# Nanobody variants against an Enterococcus isochorismatase-like protein

The starting design was a 115-residue nanobody that sat against an isochorismatase-like domain-containing protein from Enterococcus, using its framework as well as its CDR loops.

Target sequence: MLKKMLLVLDGQTGVLDRGIHKKNQIISNINLLIDKFDTIQQPILFTRHTNKTSLVAETGSWELVSTIRCPETPIYFNKKRSNIFAEENFIELLKRLNIQTIYICGFVTNGCVQVACLESQSRGFETFLLEDAHSTFVKNAEKVIDSWNQKLAEAGIEVSKTHEAIEQLAND

Starting nanobody: QLQLVESGGGLVQAGGSMRLSCAASRNIEGFNVGWHRQAPGKQRELVAKIVGDKAFYADSVKGRFTISRDNTKNTVYLQMNSLKVEDTAVYYCAARRKGNPNAYWGQGTQVTVSS

All structures and outcomes here were computed by prediction, and real binding may differ. Residues are numbered sequentially along each chain, without an antibody numbering scheme.

The binder's CDR3 lay across the target's Glu126, Phe128 and Glu158, all in strands, and reached Gln168 on a helix. CDR2 rested on target Ala155 and Gly156, while framework residues Leu46 and Asp59 made backbone hydrogen bonds to target Gly124 and Ser122, respectively.

## Tyrosine in place of Phe56

With tyrosine in place of Phe56 in CDR2, predicted affinity fell relative to the start. The phenylalanine had rested against target Ala155 and Gly156. An added hydroxyl may be hard to accommodate there, but the candidate could not be placed reliably enough to tell.

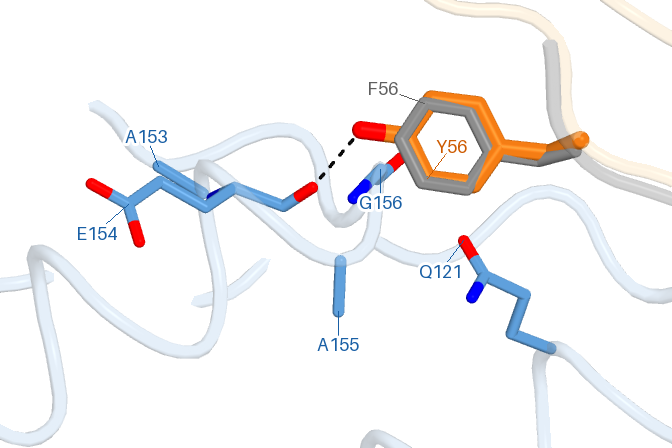
Tyrosine (orange) in place of binder Phe56 (gray), with target residues including Ala155 and Gly156 in blue. In every panel, a dashed line is a polar contact in that particular model; the discussion ignores those that don't recur across predictions.

## Glutamine in place of Arg96

Glutamine in place of Arg96 in CDR3 scored below the starting design. Arginine had formed salt bridges with target Glu126 and Glu158 and leaned on Phe128. A shorter, neutral amide cannot form such bridges, a likely reason for the loss, although its binding geometry remained uncertain.

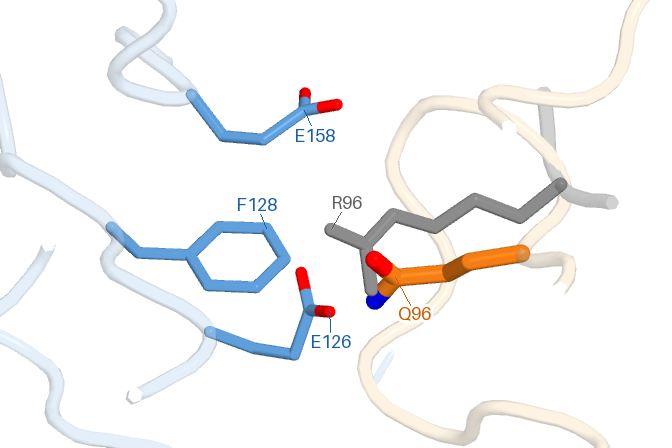
Glutamine in place of Arg96, with target Glu126, Phe128 and Glu158.

## Valine in place of Arg96

The candidate with valine in place of Arg96 underperformed the start in silico. No dependable arrangement of the complex emerged. Valine is hydrophobic, but probably too short to reach target Phe128, and it offers no charge to the two glutamates.

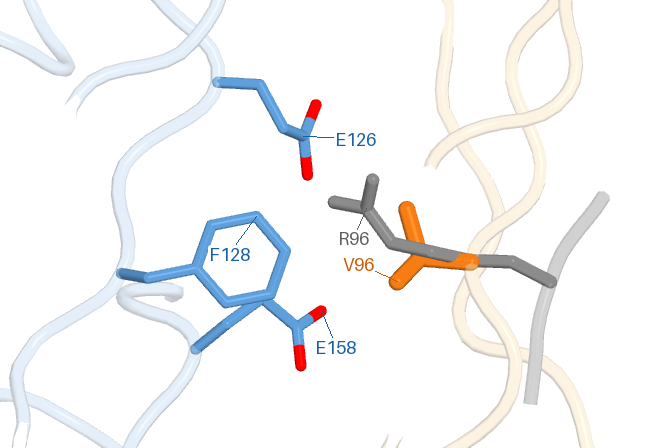
Valine in place of Arg96, with target Glu126, Phe128 and Glu158.

## Aspartate in place of Pro101

Aspartate in place of Pro101 in CDR3 was predicted to be deleterious to the starting design. The proline ring had nestled against target Phe128 and Gln168, whereas the aspartate's position was unclear. A carboxylate plausibly suits an aromatic surface poorly, and removing proline may also loosen the loop.

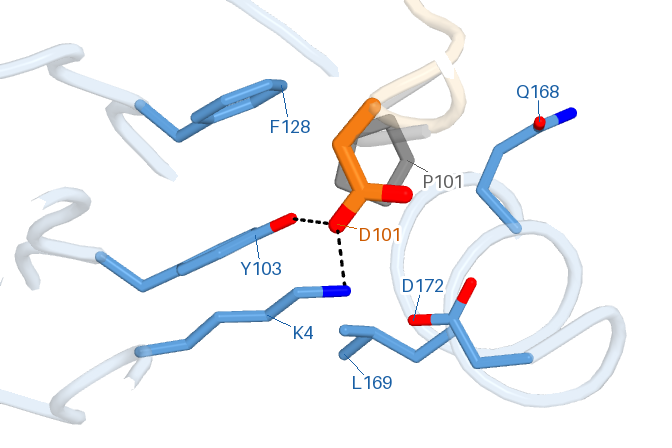
Aspartate in place of Pro101, with target residues including Tyr103, Phe128 and Gln168.

## Leucine in place of Phe56

Leucine in place of Phe56 lowered predicted affinity compared with the start. The modelled complex was too uncertain to show whether contact with target Ala155 and Gly156 survived. Together with the tyrosine result, this suggested that the patch prefers a flat ring with no polar group.

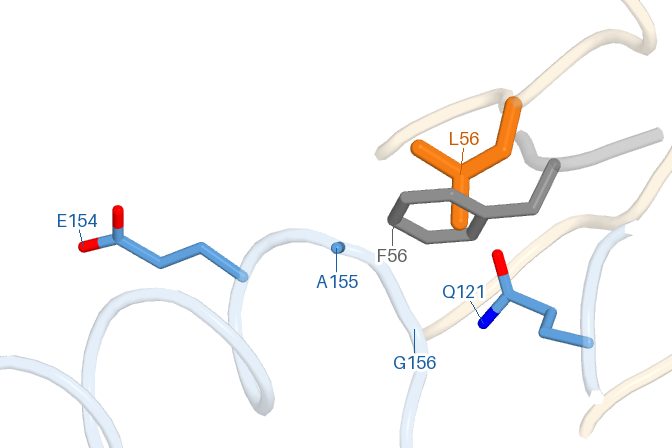
Leucine in place of Phe56, with target Gln121, Glu154, Ala155 and Gly156.

## Lysine in place of Gly99

With lysine in place of Gly99 in CDR3, predicted affinity rose over the start. The backbone hydrogen bond to target Glu158 remained, and the new side chain formed a salt bridge with Glu164 on a target helix. That extra charge pair probably explained the gain. This candidate became the best design so far.

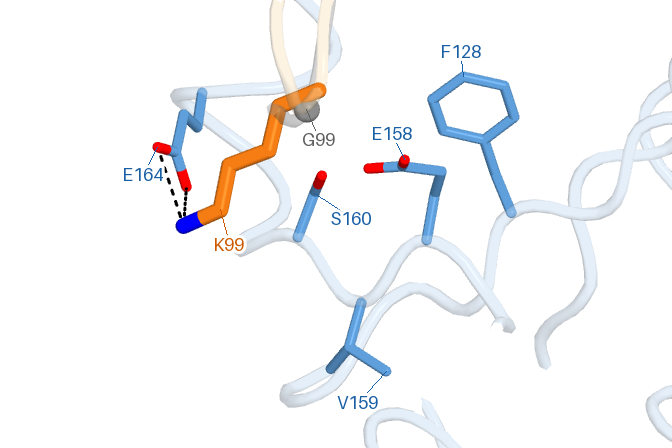
Lysine in place of Gly99, with target residues including Glu158, Ser160 and Glu164.

## Threonine in place of Ile28

Threonine in place of Ile28 in CDR1 scored above the best design so far and was carried forward with Lys99. Neither the hydrophobic isoleucine nor the smaller, polar threonine touched the target consistently, so the contacts did not explain the improvement.

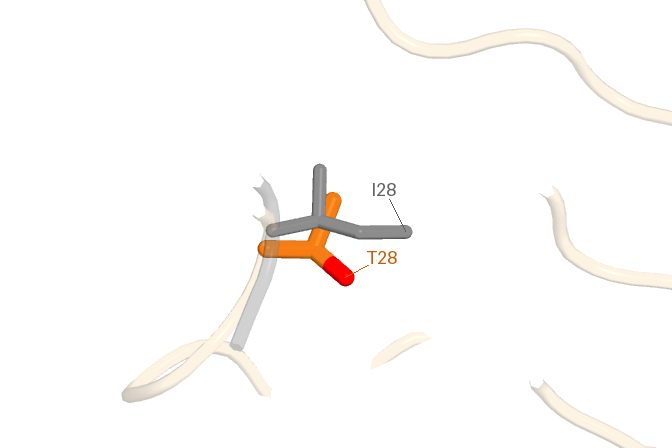
Threonine in place of Ile28, with no target residue near enough to be drawn.

## Glycine in place of Lys99

Putting glycine back in place of Lys99, with Thr28 present, reduced predicted affinity. The backbone still bonded to target Glu158, but the salt bridge to Glu164 disappeared. Binder Arg96 gained contact with target Phe128, which apparently did not compensate. Lysine was kept.

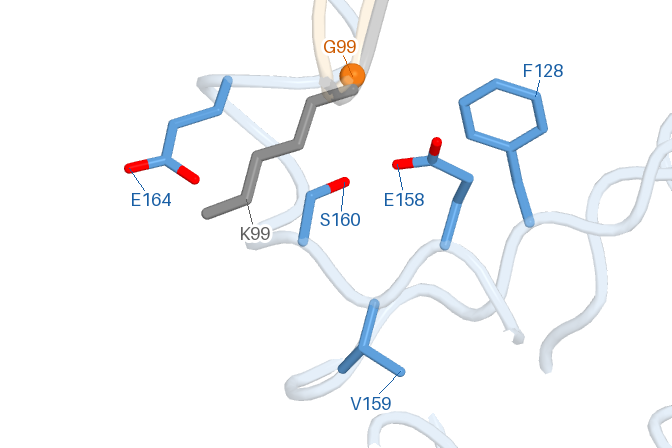
Glycine in place of Lys99, with target residues including Glu158 and Glu164.

## Histidine in place of Asn100

Histidine in place of Asn100 in CDR3 scored far below the best design so far. Asparagine had both lain against target Gln168 and hydrogen-bonded to it. Histidine stayed in contact but lost the bond, suggesting that its bulkier ring could not position a donor or acceptor as the small amide did.

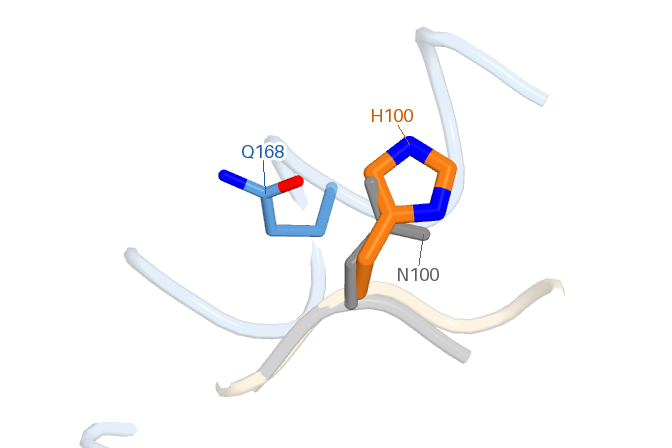
Histidine in place of Asn100, with target Gln168.

## Aspartate in place of Pro101, alongside Thr28 and Lys99

Predicted affinity fell sharply when aspartate in place of Pro101 was tried in the design carrying Thr28 and Lys99. Here proline had fitted against target Lys4, Gln168 and Leu169. The candidate had no reliable docking arrangement, but the result suggested that the nearby target lysine could not make a negative charge worth the loss of the nonpolar ring.

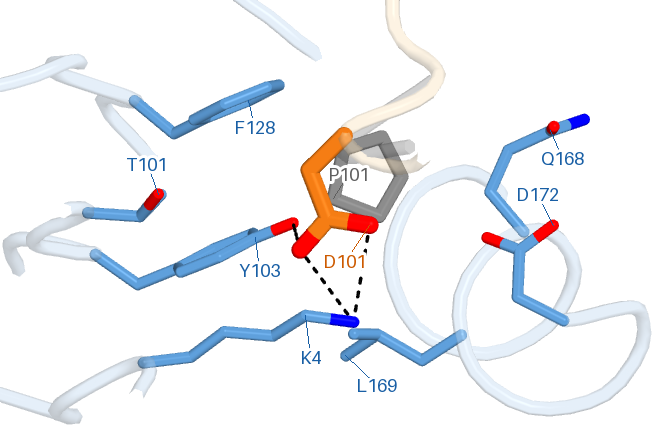
Aspartate in place of Pro101, with target residues including Lys4, Gln168 and Leu169.

## Valine in place of Asn32

Valine in place of Asn32 in CDR1 was predicted to be beneficial, and it joined Thr28 and Lys99 in the best design so far. Asparagine had hydrogen-bonded to target Glu158, which valine only grazed.

Elsewhere, binder Lys99 gained contact with target Ser160, binder Pro101 met target Phe128, and binder Asn102 hydrogen-bonded to the backbone of target Gln168. In CDR2, Lys49 lost its hydrogen bond to target Gln121, and Phe56 lost contact with target Glu154. The benefit may therefore have been indirect, arising from a better seating of CDR3.

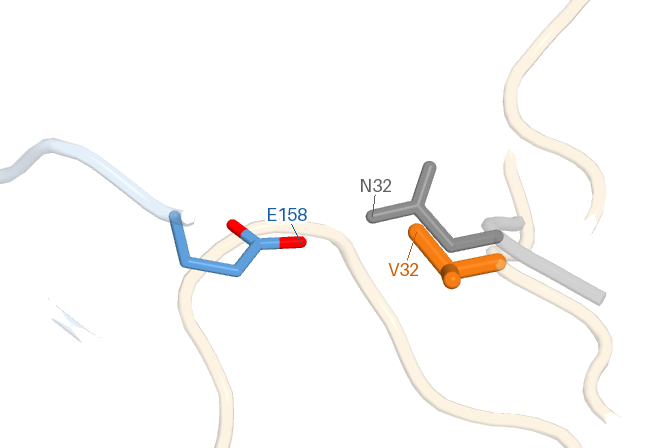
Valine in place of Asn32, with target Glu158.

## Asparagine in place of Lys99

The candidate with asparagine in place of Lys99 underperformed the best design so far in silico. It kept the backbone bond to target Glu158 and the contact with Ser160, but lacked the salt bridge to Glu164. Binder Pro101 also parted from target Phe128, and framework Trp105 from target Gln100. Polarity alone seemed no substitute for lysine's reach and charge.

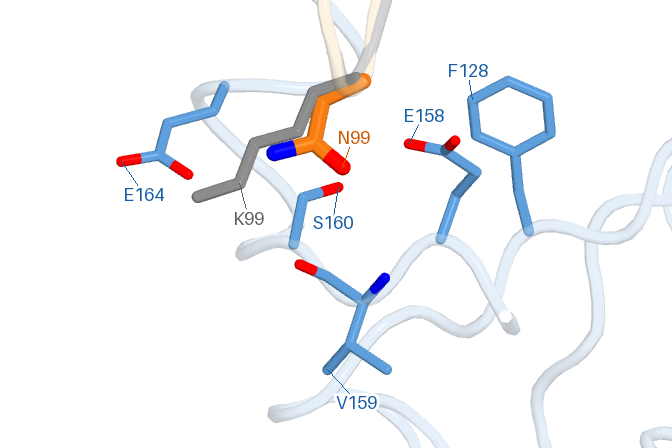
Asparagine in place of Lys99, with target residues including Glu158, Ser160 and Glu164.

## Alanine in place of Lys99

Alanine in place of Lys99 was predicted to be deleterious. It preserved the backbone bond to target Glu158 and touched Glu164, but a methyl group cannot pair with a charge. The rest of CDR3 appeared to loosen too: Arg96 lost its packing against target Glu158, Pro101 its contact with target Phe128, and Asn102 its bond to target Gln168.

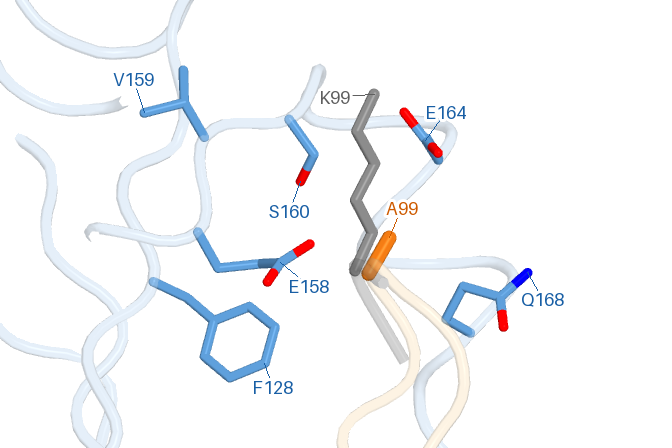
Alanine in place of Lys99, with target residues including Phe128, Glu158 and Glu164.

## Leucine in place of Arg96

Leucine in place of Arg96 brought a large fall in predicted affinity. Arginine had bridged target Glu126 and Glu158, while the leucine candidate could not be positioned with confidence. A hydrophobic side chain would presumably leave both acids without their positive partner.

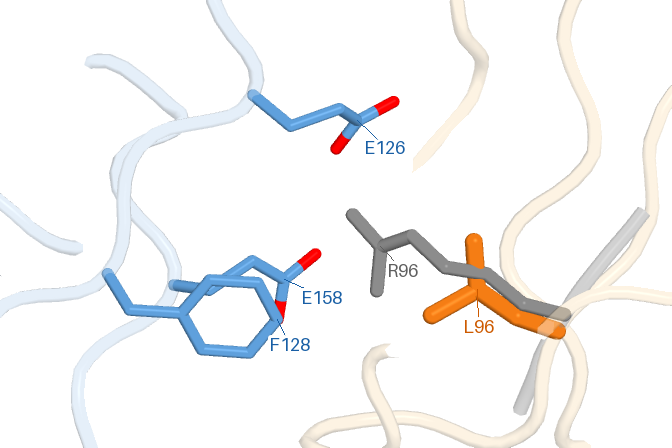
Leucine in place of Arg96, with target Glu126, Phe128 and Glu158.

## Serine in place of Arg96

With serine in place of Arg96, the candidate scored far below the best design so far. Serine made no lasting contact with the target, and losing the salt bridges to Glu126 and Glu158 was probably the main cost. Binder Phe56 regained contact with target Glu154, but binder Asn102 lost its bond to target Gln168 and binder Trp105 left target Gln100.

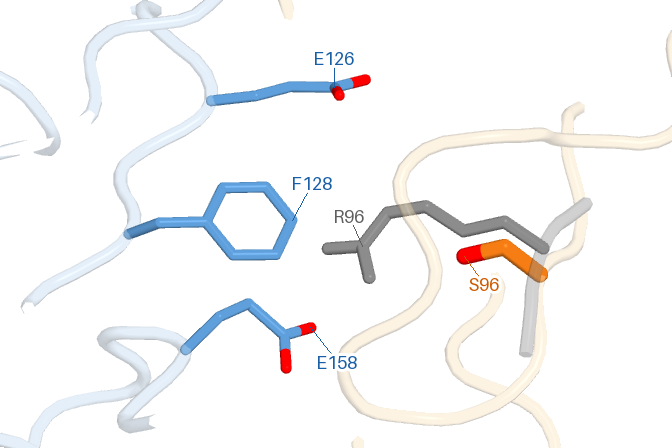
Serine in place of Arg96, with target Glu126, Phe128 and Glu158.

## Aspartate in place of Lys99

Aspartate in place of Lys99 was predicted to be strongly deleterious. It kept the backbone bond to target Glu158 and hydrogen-bonded to Ser160, but it replaced the salt bridge with a negative charge close to Glu158 and Glu164. Repulsion would explain why this substitution cost more than the neutral ones.

CDR2 gained a salt bridge from Lys49 to target Glu126 and contact between Phe56 and target Glu154. In CDR3, Arg96 lost its packing against target Glu158, and Asn102 its bond to target Gln168.

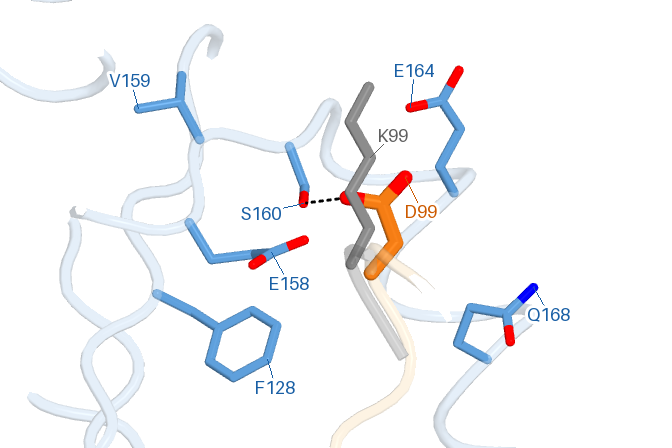
Aspartate in place of Lys99, with target residues including Glu158, Ser160 and Glu164.

## The best design and what the predictions favored

The best design overall carried threonine in place of Ile28, valine in place of Asn32 and lysine in place of Gly99. It scored far above the start, and its interface was predicted with confidence.

Final nanobody: QLQLVESGGGLVQAGGSMRLSCAASRNTEGFVVGWHRQAPGKQRELVAKIVGDKAFYADSVKGRFTISRDNTKNTVYLQMNSLKVEDTAVYYCAARRKKNPNAYWGQGTQVTVSS

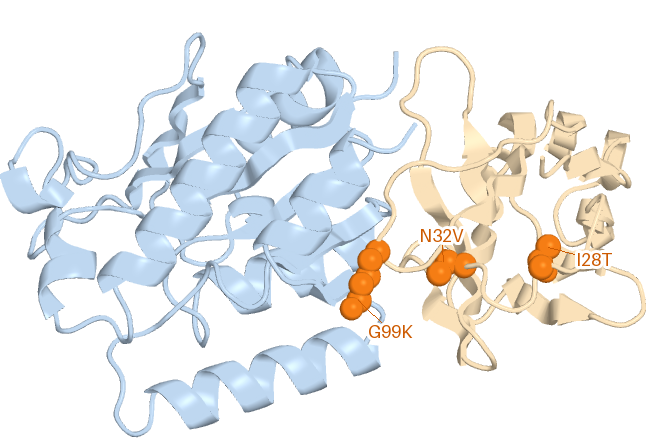
The final complex, with the target in pale blue, the binder in pale orange and side chains that differ from the start as orange spheres.

The predictions favored a CDR3 that met the target's acidic surface with long, positive side chains: Arg96 for target Glu126 and Glu158, and Lys99 for target Glu164. They also favored a small amide at binder position 100 to hydrogen-bond with target Gln168, and proline at 101 against target Lys4, Tyr103, Phe128, Gln168 and Leu169.

In CDR2, phenylalanine at 56 suited target Ala155 and Gly156 better than tyrosine or leucine. In CDR1, Thr28 and Val32 were preferred despite little or no direct contact. The framework's backbone bonds through Leu46 and Asp59 were still present, though no substitution tested them.

The predictions argued against neutral residues at binder positions 96 and 99, histidine at 100, and aspartate at 99 or 101.